A nanobody against a DUF669 domain-containing protein

The starting design is a nanobody of 123 residues that sits against a DUF669 domain-containing protein from Oscillospiraceae, touching it with all three of its binding loops, CDR1, CDR2 and CDR3. The structures and the changes in binding described here are predicted by computation, and none has been measured.

The target sequence is: MRQYSDVKAAPNKAREIIPAGGYVAKVNAAVVETTDYGDRLIIYFDVIEGDYRGFFQKDYSEQNREDKKWRGIYRMYLPKDDGSEKDSWSKRTLGNVIWSFEASNNGYHWDWNESVLKDKLIGVLFRNKEWEYNGQTGWTTECCAVTDIESIRANKYRTPKDKPLSNKTPAGLTDLSNEDDKDLPWVMN

The starting nanobody is: QVQLQESGGGLVQAGGSLRLSCAASGRSFSGLSMGWFRQAPGKEREFVTAINPFDDSTNYADSVKGRFTISRDNAKNTAYLQMNSLKPEDTAVYYCAGRRGGYLTSPEYYDYWGQGTQVTVSS

Residues are numbered sequentially along each chain, not by an antibody scheme. In CDR1, S28 rests on the target's V31. In CDR2, N52 hydrogen bonds to target Y60, F54 lies against the target's aromatic Y44, Y60 and W70, and D55 both touches and hydrogen bonds to target Q57. In CDR3, R99 forms a salt bridge with target D67, and L104 leans on target E66 and D67. Each trial makes one or more swaps in the template, meaning the best design so far.

Trial 1 makes the swap D55→Y in CDR2, and the variant is expected to show much weaker binding than the template. Aspartate offers a small, charged hydrogen-bond acceptor to Q57, which lies in a target helix. With bulky tyrosine in its place, the nanobody cannot be placed reliably on the target, so loss of that bond is only a plausible explanation. The template is unchanged.

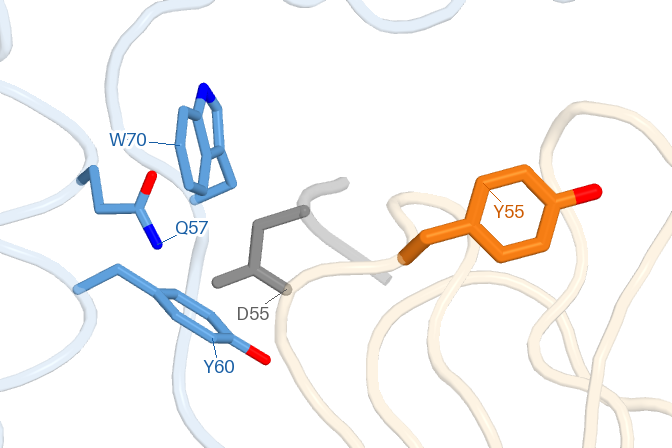
D55→Y, with the variant laid onto the earlier design's pose, showing the old side chain in gray, the new one in orange and target Q57, Y60 and W70 in blue. Dashes in these pictures mark polar contacts in a single prediction; only those that persist from model to model count as bonds in the text.

Trial 2 combines N52→F/R100→L/Y109→K, and the thing to know about this set is that it strengthens the predicted interaction. In CDR2, F52 gives up the hydrogen bond to target Y60 and lies against both Y60 and W70. In CDR3, R100 only grazes target E33, whereas L100 settles on target V31, and K109 reaches target D67 with a salt bridge where tyrosine has no lasting contact. The nanobody shifts, so that its F54 leaves target Y60 and its R27 engages the target's W112 backbone, N113 and E114. Better matching of nonpolar surfaces probably contributes, but no single swap can take the credit. All three enter the template.

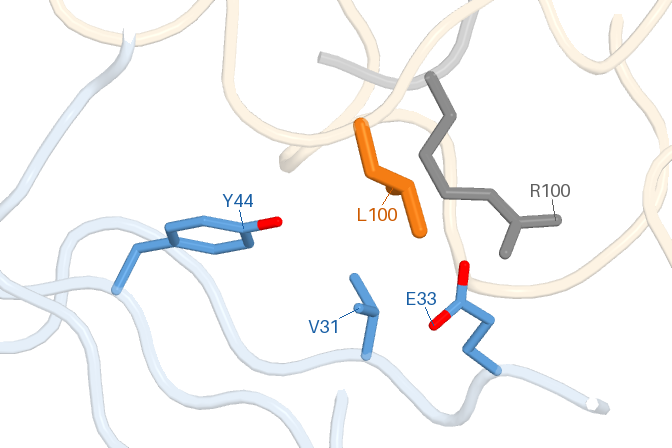
R100→L beside target V31, E33 and Y44.

In trial 3, D55→N is modelled as a strongly affinity-reducing change for the complex. Asparagine is close to aspartate in size and could in principle still hydrogen bond to target Q57, yet no trustworthy arrangement of the two proteins emerges. Taken with the tyrosine result, this suggests that the carboxylate itself matters and that size alone is not the issue. D55 stays.

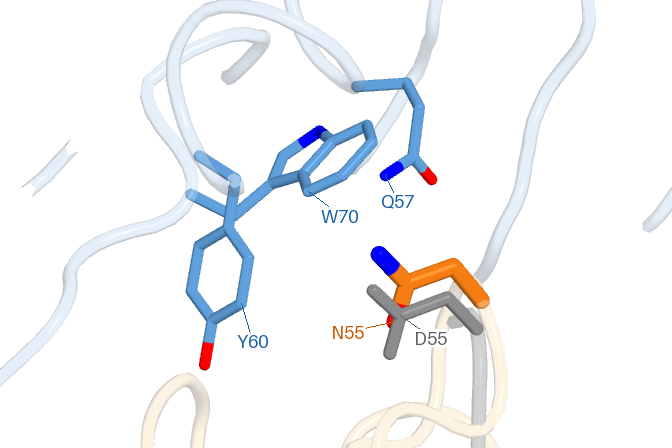
D55→N beside target Q57, Y60 and W70.

Trial 4 tests Y103→L in CDR3, and the computed guess is that it strengthens binding. The tyrosine only brushes target Y60, E66, D67 and K68, and the leucine just as lightly brushes Y60 and E66. These contacts do not explain the gain, although a smaller side chain may let the loop settle more easily. L103 is carried forward.

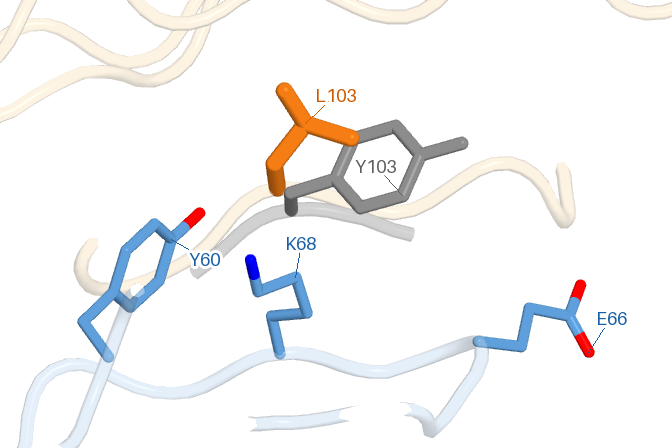
Y103→L beside target Y60, E66 and K68.

Trial 5, S28→R/F54→Y/L103→Q, is flagged for a large predicted loss of affinity. In the template, S28 touches target V31, L103 skims the surface, and F54 nestles among target N28, A29, Y44 and W70. The variant has no dependable placement to compare with this. An added hydroxyl at position 54 or a long charged chain at 28 could be hard to accommodate, but the three effects cannot be separated, and none of the swaps is kept.

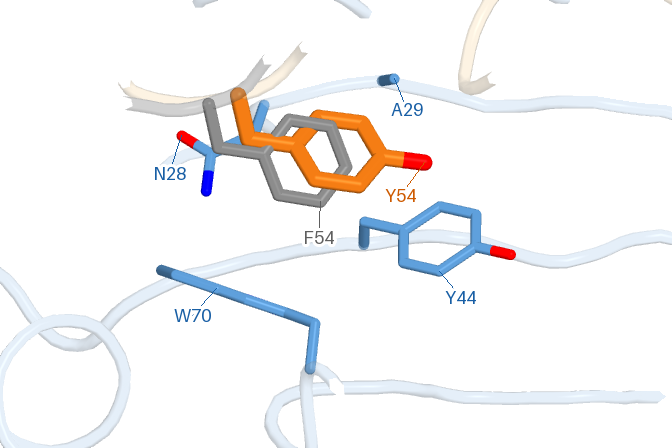
F54→Y beside target N28, A29, Y44 and W70.

Introduced into CDR3 in trial 6, G102→S is a setback for predicted binding. Glycine makes only glancing contact with target Y60 and K68, while serine adds a hydrogen bond to the K68 backbone. The new bond apparently fails to repay some other cost, perhaps the loss of backbone conformations that glycine adopts easily. The template keeps G102.

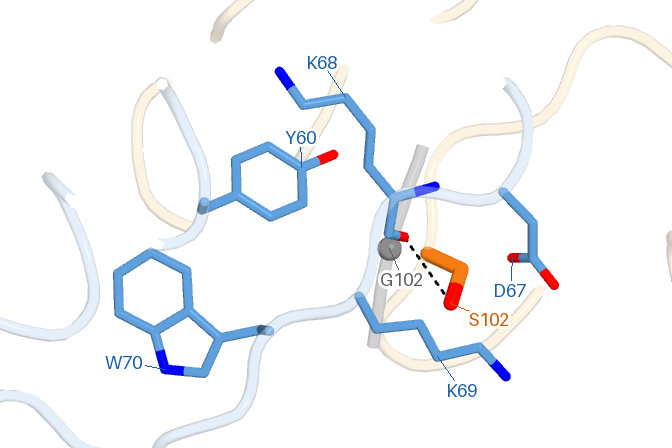
G102→S beside target Y60, D67, K68, K69 and W70.

The variant of trial 7, F54→I/R99→Q/G101→I, is predicted to bind far more weakly than the template. It removes the ring that lies against target Y44 and W70, neutralizes the arginine paired with target D67, and puts a branched side chain where glycine barely reaches target K68. Any of these could be responsible, and the modelled complex is too uncertain to show new contacts. The set is discarded.

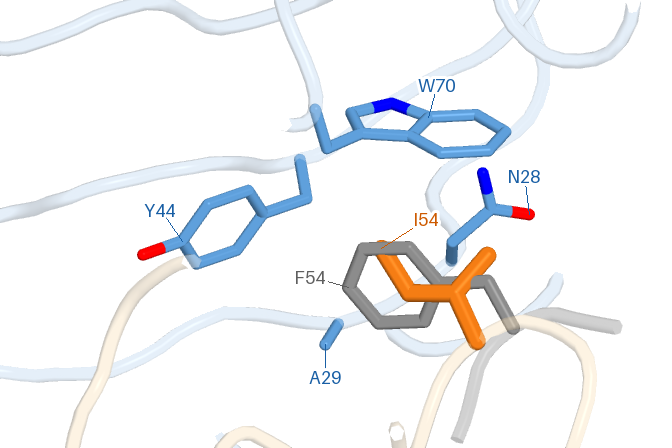
F54→I beside target N28, A29, Y44 and W70.

The main point about G101→E, the CDR3 swap of trial 8, is that it greatly weakens the modelled interaction. Where glycine hardly meets target K68, glutamate presses against target Y44 and hydrogen bonds to it, so the contacts alone do not account for the loss. The loop may need glycine's small size or flexibility here, and partly burying a charge could add a penalty. G101 remains.

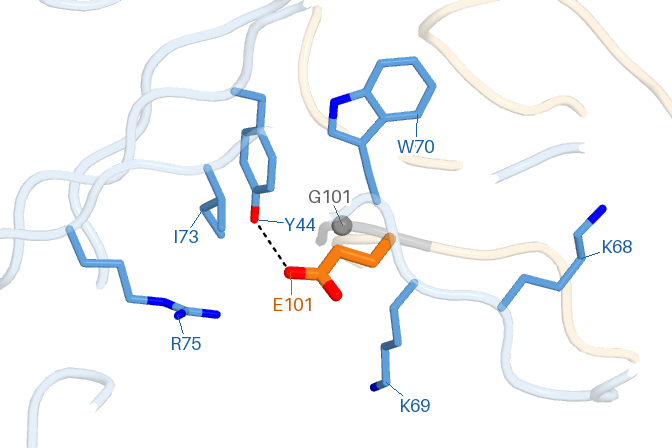
G101→E beside target Y44, K68, K69, W70, I73 and R75.

For the nanobody in complex with the target, F52→N/L104→R/K109→S in trial 9 is computed to be a sharply affinity-reducing change. N52 regains its hydrogen bond to target Y60 but lacks the phenylalanine's contact with W70. R104 forms a salt bridge with target D67 and gives up the leucine's contact with E66. Position 109 has no stable partner in either the current template or the variant. The nanobody also moves: its R27 leaves target N113, and its F54 trades packing against target N28 and A29 for a backbone hydrogen bond to N28. The new polar contacts seem a poor exchange for the lost packing, and the template stands.

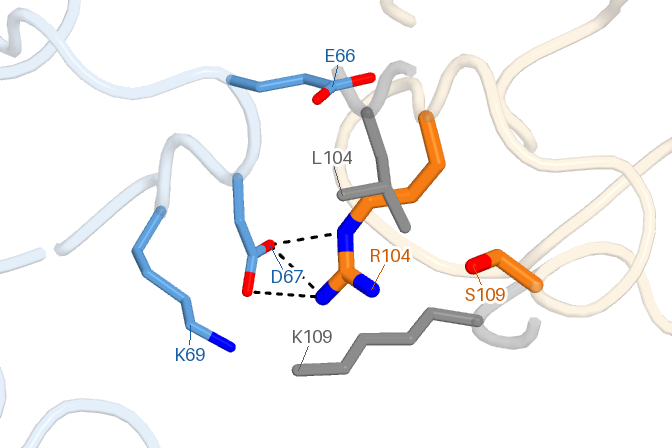
L104→R/K109→S with target E66, D67 and K69.

Trial 10 makes the single swap L104→F, and the expectation is that it strengthens binding. Leucine lies on target E66 and D67, whereas phenylalanine covers D67 and K69, plausibly because a broad ring fits well over the carbon portions of these charged side chains. Elsewhere, binder N59 gains hydrogen bonds to the side chain and backbone of target R65, and binder T105 pairs backbone to backbone with target E66. The salt bridge from binder R99 to target D67 is lost, which suggests that it is dispensable. F104 joins the template.

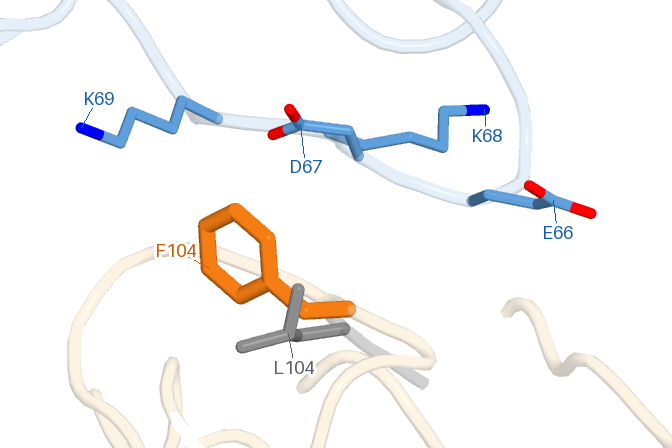
L104→F beside target E66, D67, K68 and K69.

In trial 11, L103→I raises a flag for a predicted loss of affinity. Both isomers make the same backbone hydrogen bond with target K68, but the surrounding contacts rearrange. Binder N59 moves from target R65 to the E66 backbone, binder T105 gains hydrogen bonds to target D67, and binder R27 loses its bond to the target's W112 backbone. Isoleucine branches nearer the main chain, which may nudge the loop into a less favorable position. Leucine is retained.

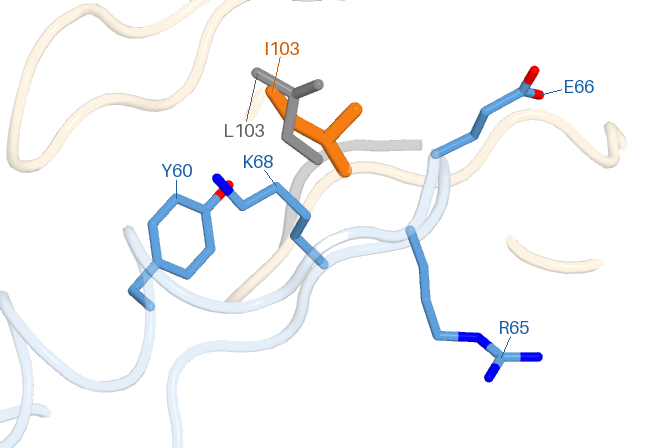
L103→I beside target Y60, R65, E66 and K68.

Introduced together in trial 12, R27→L/L100→T/F104→L are a major setback for computed binding. L27 keeps none of the arginine's contacts with target W112, N113 and E114. T100 leaves target V31 and only grazes Y44, and L104 returns to target E66 and D67. In the shifted complex, binder N59 lets go of target R65, while binder R99 moves away from target K69 and recovers its salt bridge with D67, and the backbone of binder G102 bonds to target D67 and K68. These gains apparently do not offset losses spread across all three loops, and the swaps are dropped.

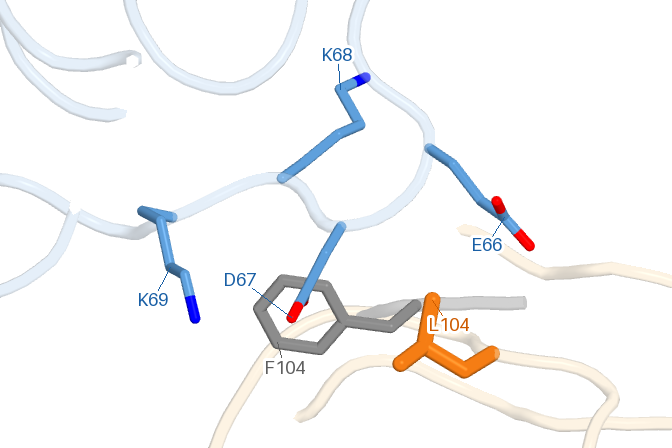
F104→L beside target E66, D67, K68 and K69.

The S28→A variant of trial 13 is expected to show binding on par with the template. Alanine rests on target V31 just as serine does, which implies that the hydroxyl adds little at this CDR1 position. The template keeps serine.

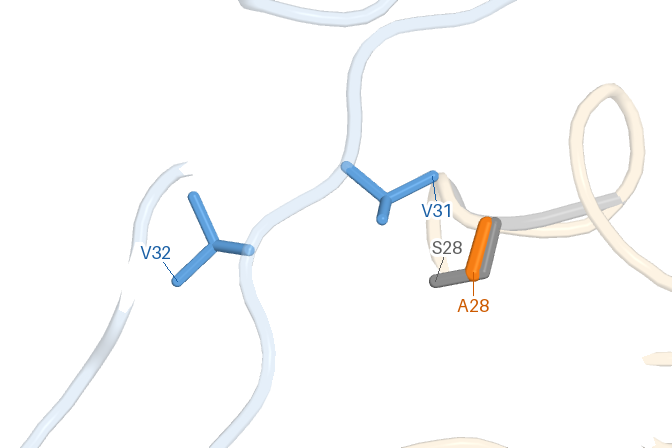
S28→A beside target V31 and V32.

What matters about F54→N in trial 14 is that it severely weakens the predicted interaction. A small polar amide replaces the ring that spans target N28, A29, Y44 and W70, and no convincing bound arrangement is found. Because this swap is made alone, it points to the phenylalanine as an anchor, probably through its large nonpolar surface. F54 stays.

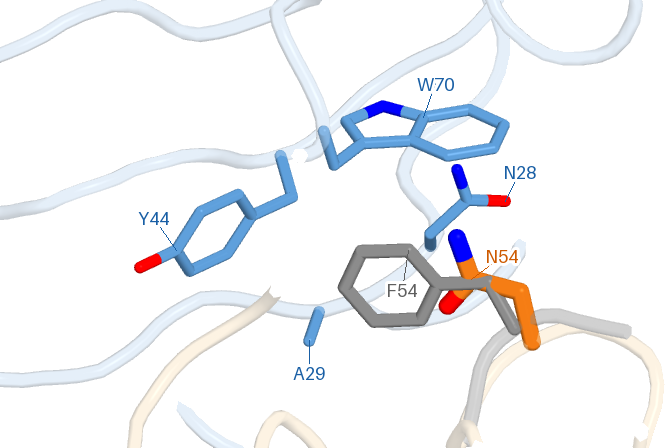
F54→N, with the variant laid onto the earlier design's pose, beside target N28, A29, Y44 and W70.

In trial 15, D55→Y/L103→F/T105→I is predicted to reduce the affinity of the complex substantially. Y55 lies against target Q57, Y60 and W70 but lacks the aspartate's hydrogen bond to Q57. F103 and I105 preserve the backbone pairing with target K68 and E66, with F103 also touching E66 and the I105 backbone bonding to D67. However, binder R27 loses target W112 and N113, and binder N59 loses its bond to the side chain of target R65. Given trial 1, Y55 is the natural suspect, though it is not isolated here. The template is unchanged.

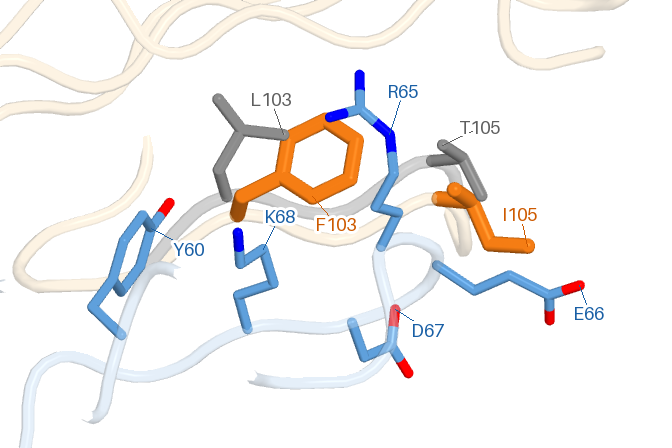
L103→F/T105→I beside target Y60, R65, E66, D67 and K68.

The best design overall is therefore that of trial 10, which carries N52→F/R100→L/Y103→L/L104→F/Y109→K. It is predicted to bind far better than the starting nanobody, and its interface is modelled with confidence.

Its sequence is: QVQLQESGGGLVQAGGSLRLSCAASGRSFSGLSMGWFRQAPGKEREFVTAIFPFDDSTNYADSVKGRFTISRDNAKNTAYLQMNSLKPEDTAVYYCAGRLGGLFTSPEKYDYWGQGTQVTVSS

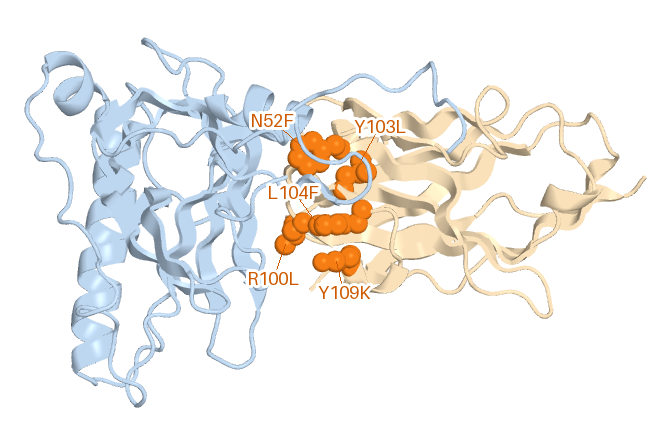
The whole final complex, with the target in pale blue, the binder in pale orange and the side chains that differ from the start as orange spheres.

Against this target, the predictions favor a CDR2 that meets the aromatic patch of Y44, Y60 and W70 with phenylalanines, most clearly at binder position 54 and, on the evidence of combined swaps, at 52. Beside them they favor aspartate at 55 for target Q57, with N59 reaching target R65. In CDR1, the preferred design has arginine at 27 for target W112 to E114, and a small residue at 28, serine or alanine, that shares target V31 with the leucine at CDR3 position 100.

CDR3 holds the target's E66 to W70 stretch largely through the backbone of binder positions 101, 103 and 105. Here the predictions favor glycine at 101 and 102, leucine over tyrosine or isoleucine at 103, and phenylalanine over leucine at 104, while K109 ends with no lasting contact. Binder R99 and framework K65 remain near the like charges of target K69 and R65, respectively, at a cost that no trial isolates. The changes to avoid are replacing D55 or F54, adding side chains at the two glycines, and giving up nonpolar packing for an extra hydrogen bond or salt bridge.